Client: A methionine sits among charged neighbours on one helix of my target, the putative ribosomal N-acetyltransferase YdaF. What would suit a minibinder against this protein?

Target sequence: MRKYRVPLLETERLYLRKWSKKDAADVFEYAKDPAVGPIAGWKPHTSPAESKMIINEVFLQKMSWAIEDKESGKVIGSIGFEKDKFRPDIQSREMGYSLSREYWGRGLMTEAAKKLIEYAFEVMGLEVLAITTSDRNLRSQRVIEKCGFVYEGRLRNSYKIYDGTVTELRCYSMLREEYAAMKRGEING

Starting binder: DDDDDSDLEPIEYKGIKYKPRGEELQEKDGKKIYAFASKVKLKNGKKVKIVLYVAYSPDGTYEVEEAFVIDLDIDSWNNYEPVNLDDLEIEELN

The two are predicted to dock like this:
């Protein structure tokens, strides 16, 4: 309850909410798909029991939201914040996410990301919001670009995934002032 | 709101004591599967949580079926991975 604040957030099509162990079946449905996890560096889930364990021992222990689709009522992904290893001494977080393959191509990940960007700057008061991805993760790169993050560079051999493969990280960030300018443009446009 | 207590007793596996973590995950072939966890420090200084899948037979005997590691130092929701415990270099300084 008091480990991390995870309030209910709402978008046009989504609820972003605290995880429940009852979400395990929905999580397993998308997390078993090898197209979803491995590109982001995690192993596909092999059973609903594994998904329940991950909810309990990982998602509920972190600043993480379940992405619930309003129309179906299903949990279709996850989004949250983790420690920004490159900026330990300022108010900064790294954002990460995943989405069910069935729900790709509909702007839903961008919709969820924009809500968390708003929360990060307006409620948490962050100075910087960071996000990283890989060269091969073109879908994440597109979401990052649509959200208005600034590309900072590419760190070679900086990330090891679950199977021991070493890969690069493409690094992006958004500054508080950049967020503020973007919001002013939306209001004045 | 998470319940990490259960009616099960802690277990020892490969020299490490693990506590039960909540209710049954699954039932398969007459066995009930539970998560058990322990926080340990690796020789390289990393702090991790090890999660075991433990299968209980009806007679109360159990087997450890699988292990996973969660890196506590990076505070990342993507830091879970399967592991062979024999590959972990756990610090035994107590």

Consultant: All the structures and binding effects here are computed predictions, not laboratory measurements. Residues belong to the binder unless I call them the target's.

Client: Could W77F/P82R give the binder a tighter hold?

Consultant: Yes, a tighter predicted hold, making this the running best. The start has no reliable placement. Now F77 nestles against target F59, K62, S64 and G80 through E82, while R82 hydrogen-bonds to target T46 and forms a salt bridge with target E50. Either mutation, or both, could be responsible.

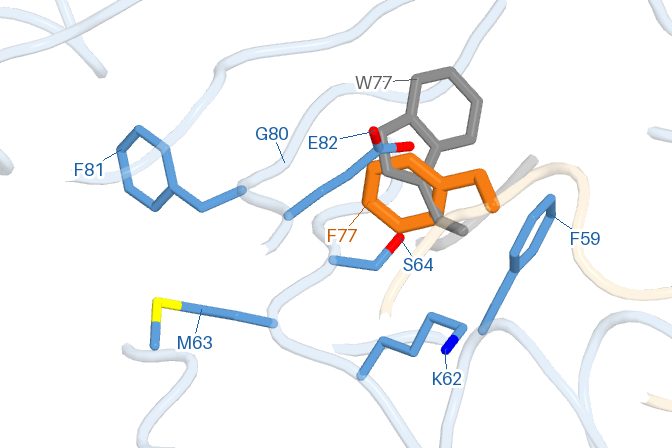
W77F beside target F59, K62 and F81, with the old side chain gray, the new orange and target residues blue. In every panel, a dashed line is a polar contact in that particular model; some don't hold up in repeat predictions, and the text doesn't count them.

Client: Judge V51S/S76Q: does binding drop?

Consultant: Yes, predicted binding drops. V51 packs against target M53, and S76 hydrogen-bonds to target K62 and E82. The mutant cannot be placed confidently, so both originals stay.

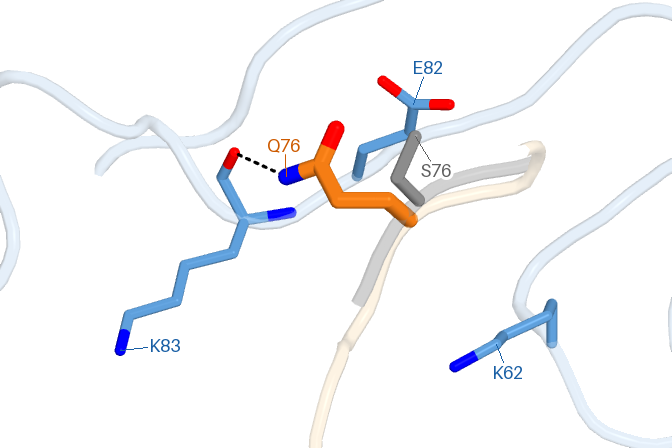
S76Q with target K62, E82 and K83.

Client: With L25P, is binding tightened or loosened?

Consultant: Seemingly neither, in the model. Proline gives up leucine's packing against target K52, while E23 switches its salt bridge from target K52 to K21. L25 stays.

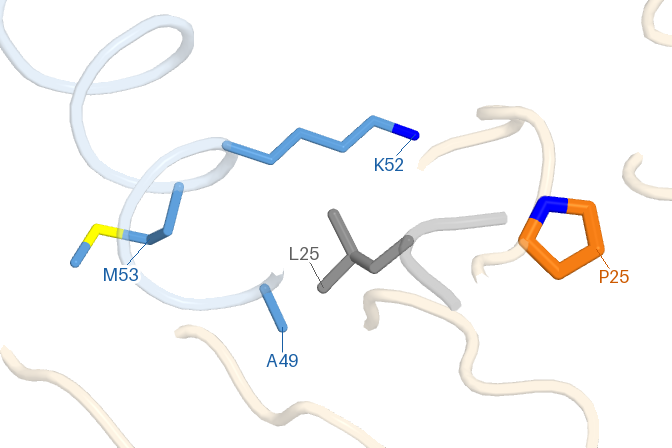
L25P with target A49, K52 and M53.

Client: Is E66N/I74E worse at binding than the running best?

Consultant: No, it is predicted to be better, and both mutations carry forward. The contacts don't explain why: before and after, position 66 has no lasting contact and position 74 only grazes target K62.

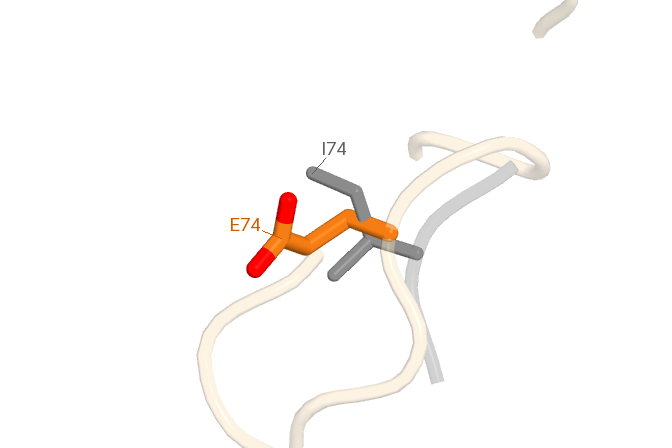
I74E, with no target residue close enough to draw.

Client: Does N79P/Y80F improve binding, or is it a liability?

Consultant: It's a large predicted liability, leaving no dependable pose. N79 brushes target V58 and K62, and Y80 rests on target I54 and V58. Proline may distort the loop, or the tyrosine hydroxyl may matter.

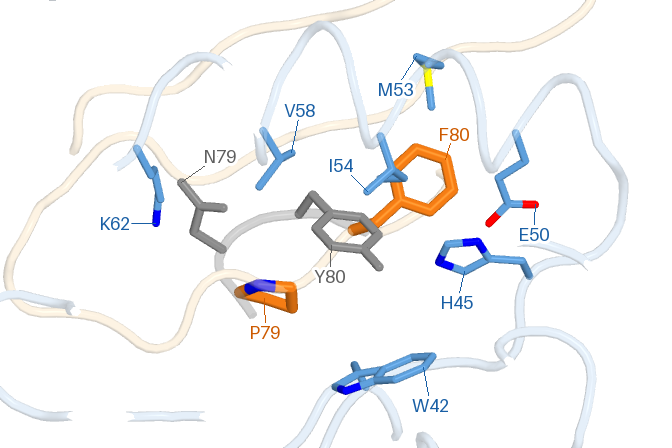
N79P/Y80F with target H45, I54, V58 and K62.

Client: Assume E23K/E74D is introduced. Is binding predicted to drop?

Consultant: No, it's predicted to stay level, and neither is kept. Position 23 has no stable partner either way. D74 adds a backbone hydrogen bond to target K62, but D75 loses one to target K83, perhaps cancelling the gain.

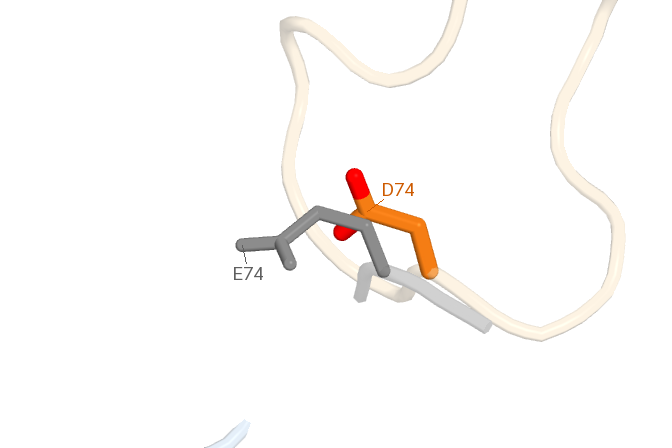
E74D, with no target residue near enough to show.

Client: Could D2I/Y80E give a tighter hold?

Consultant: No, a far looser predicted hold, with no trustworthy placement. D2 has no persistent contact, so I suspect Y80E, which offers a charge to the hydrophobic target I54 and V58.

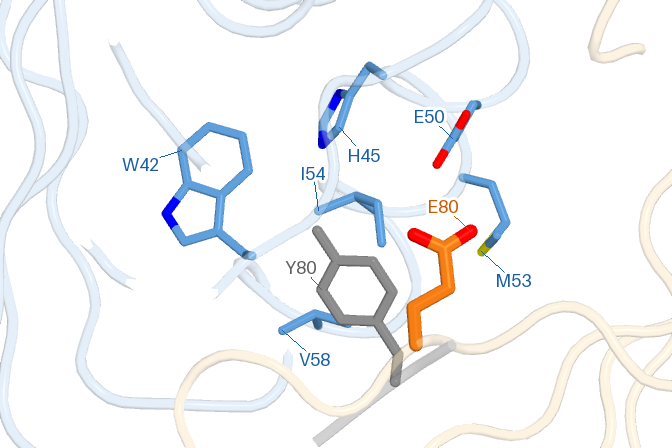
Y80E with target W42, I54 and V58.

Client: Judge K49G/D75H: does binding drop?

Consultant: Yes, predicted binding drops sharply, and the pose becomes uncertain. Both mutations remove salt-bridging side chains: K49 pairs with target E57, and D75 with target R93. Glycine may also weaken its strand.

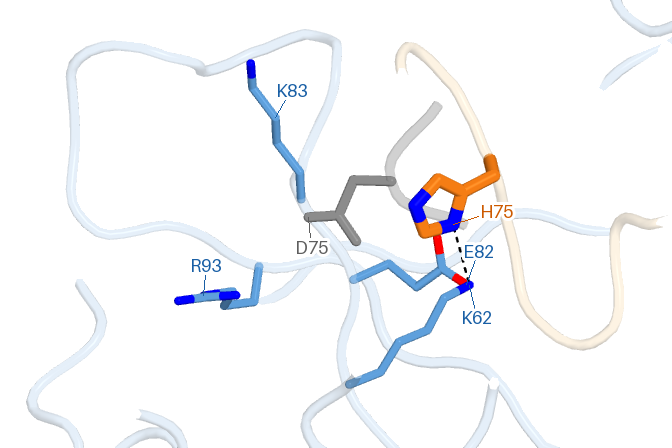
D75H with target E82, K83 and R93.

Client: With D2P, is binding tightened or loosened?

Consultant: Neither, by the look of the prediction. This position near the chain's start doesn't steadily engage the target with either side chain. D2 stays.

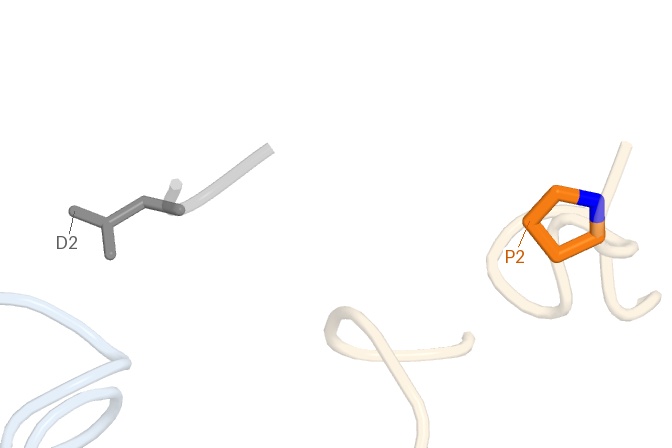
D2P, with the old binder laid onto the new pose and no target residue in range.

Client: Is K49I/S76A worse than the running best?

Consultant: Yes, it is predicted to be far worse, with no convincing pose. Isoleucine cannot reproduce K49's salt bridge to target E57. S76 only skims target K62 and E82 in the running best, though losing its hydroxyl could contribute.

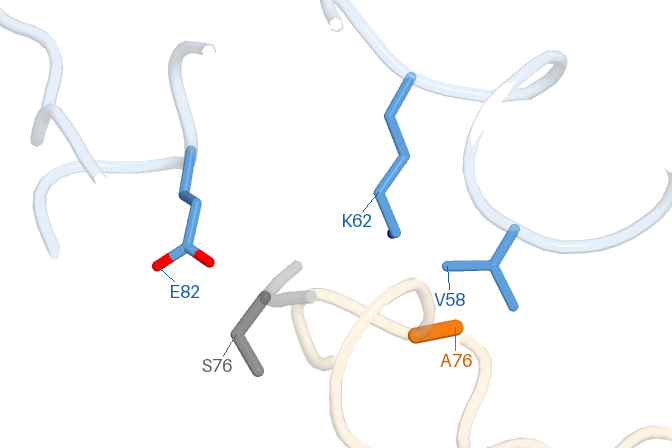
S76A laid onto the earlier design's pose, with target V58, K62 and E82.

Client: Does E24W/S76E improve binding, or is it a liability?

Consultant: It's a predicted liability. Position 24 keeps its backbone hydrogen bond to target K52, and E76 gains contacts, including a salt bridge to target K85. However, D75 loses its backbone pairing with target K83. The contacts alone don't settle the cause.

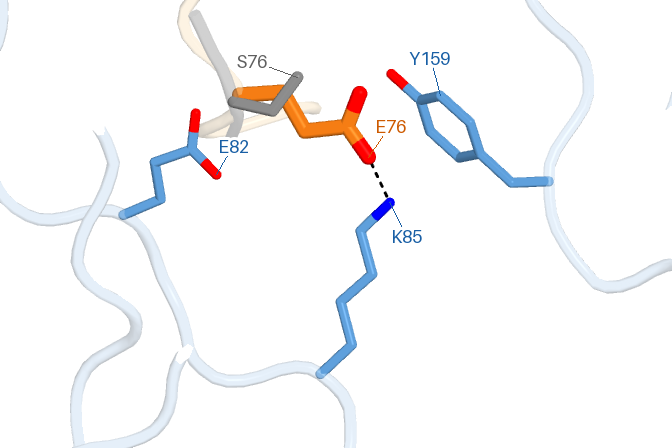
S76E with target E82, K85 and Y159.

Client: Suppose F68R/D75W is introduced. Is binding predicted to drop?

Consultant: No, it's predicted to stay level, in a shifted pose. F68 lies against target E50 and M53; arginine keeps the methionine contact and forms a salt bridge with the glutamate. W75 trades target E82, K83 and R93 for target E94 and Y159. Neither mutation is kept.

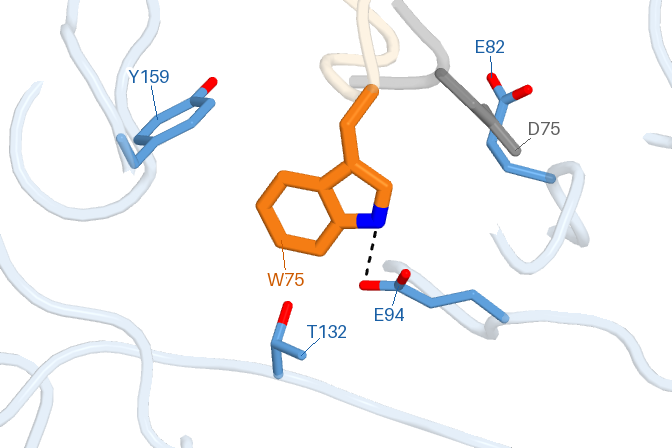
D75W with target E82, E94 and Y159, the old binder laid onto the new pose.

Client: Could Y53L give a tighter hold?

Consultant: Yes, a far tighter predicted hold, and it becomes the running best. Tyrosine touches target M53 and hydrogen-bonds to the backbone of target E50; leucine packs against both, plus target A49. The smaller side chain probably lets the sheet settle against the target helix, since I33 now reaches target A49 and I70 reaches target V58. F77 also gains target G96.

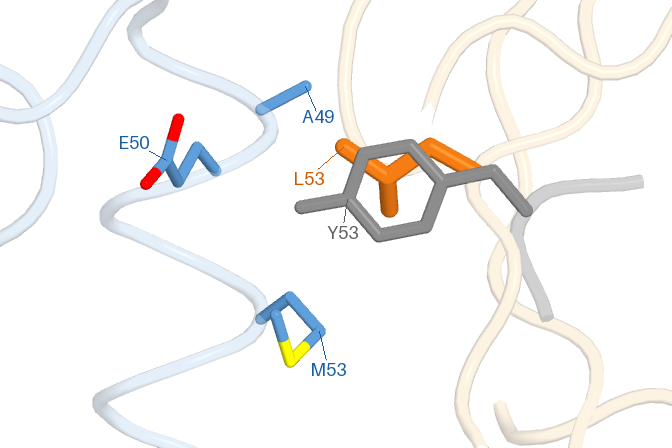
Y53L with target A49, E50 and M53.

Client: Judge F68Y/Y80M: does binding drop?

Consultant: Yes, it drops in the prediction. Both positions keep their partners, with Y68 adding a hydrogen bond to target E50 and M80 reaching target M53. Losses elsewhere may outweigh that: I70, F77 and N79 let go of target V58, G96 and K62, respectively.

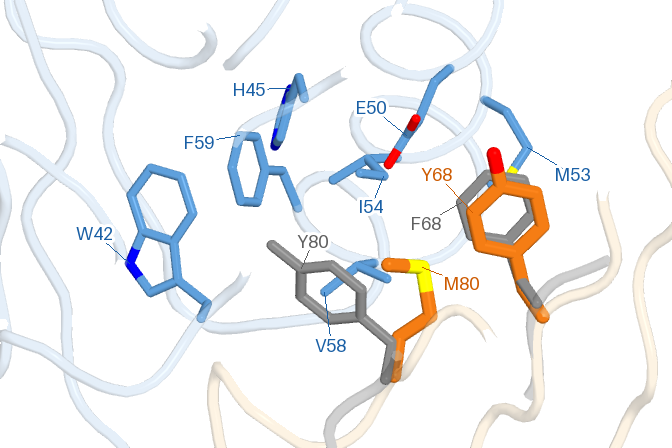
F68Y/Y80M with target E50, M53, I54 and V58.

Client: With D75E/E81Y, is binding tightened or loosened?

Consultant: Loosened, by the look of the model. The longer E75 misses aspartate's salt bridge to target R93, and Y81 gives up glutamate's bridge to target K43 and its packing against target Y162. Either loss could matter.

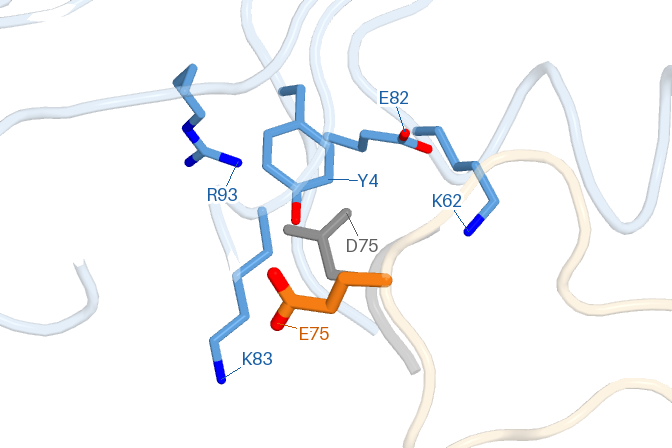
D75E with target E82, K83 and R93.

Client: Is N78V worse than the running best?

Consultant: No, it is predicted to be equivalent. Hydrogen bonds to target Y159 and the backbone of target A40 give way to packing against target W42, apparently an even trade. N78 stays.

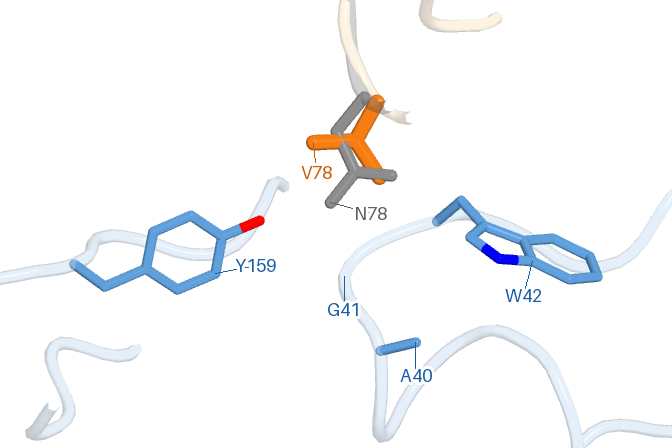
N78V with target A40, W42 and Y159.

Client: Does I70Y improve binding, or is it a liability?

Consultant: It's a large predicted liability. Tyrosine keeps isoleucine's contacts with target E57 and V58 and adds target M53, but D75, F77 and N79 lose contacts with target E82, G96 and K62, respectively. The bulkier ring may push that loop out of position.

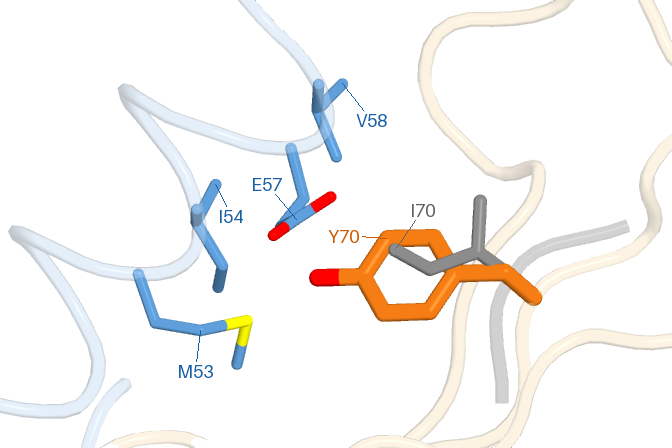
I70Y with target M53, I54, E57 and V58.

Client: Which design is best overall?

Consultant: The one carrying Y53L/E66N/I74E/W77F/P82R. It is predicted to bind far better than the start, with a confidently modelled interface.

Final binder: DDDDDSDLEPIEYKGIKYKPRGEELQEKDGKKIYAFASKVKLKNGKKVKIVLLVAYSPDGTYEVENAFVIDLDEDSFNNYERVNLDDLEIEELN

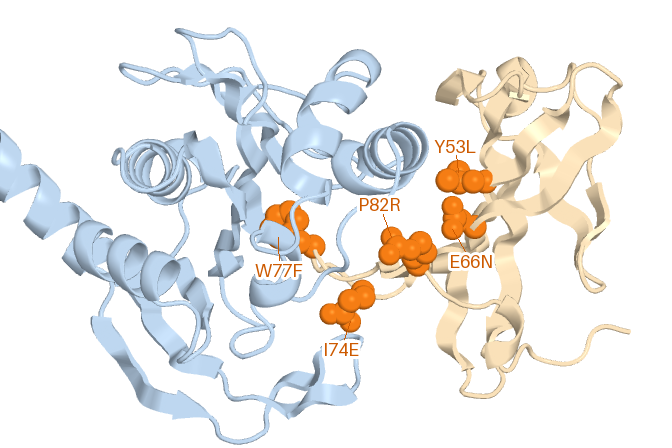
The final complex, target pale blue and binder pale orange, with side chains that differ from the start as orange spheres.

Client: So what does this target want from a binder?

Consultant: The predictions favor a close-fitting hydrophobic face against the helix bearing target M53, supplied by V51, L53, F68, I70 and Y80. Single mutations give the clearest evidence: leucine at 53 and isoleucine at 70 each do far better than tyrosine.

They also favor a loop that seats F77 near target F81 and G96, with a small polar S76 beside it. Complementary charges surround this packing: K49, D75, E81 and R82 pair with target E57, R93, K43 and E50, respectively. Those preferences are less certain because they come from paired mutations, and position 75 tolerates tryptophan alongside F68R.

The predictions argue against tyrosine at 53 or 70 and suggest caution in replacing K49, S76 or Y80, since every mutant that does so fares worse. An extra local contact may not be worth having if it disturbs the rest of the interface.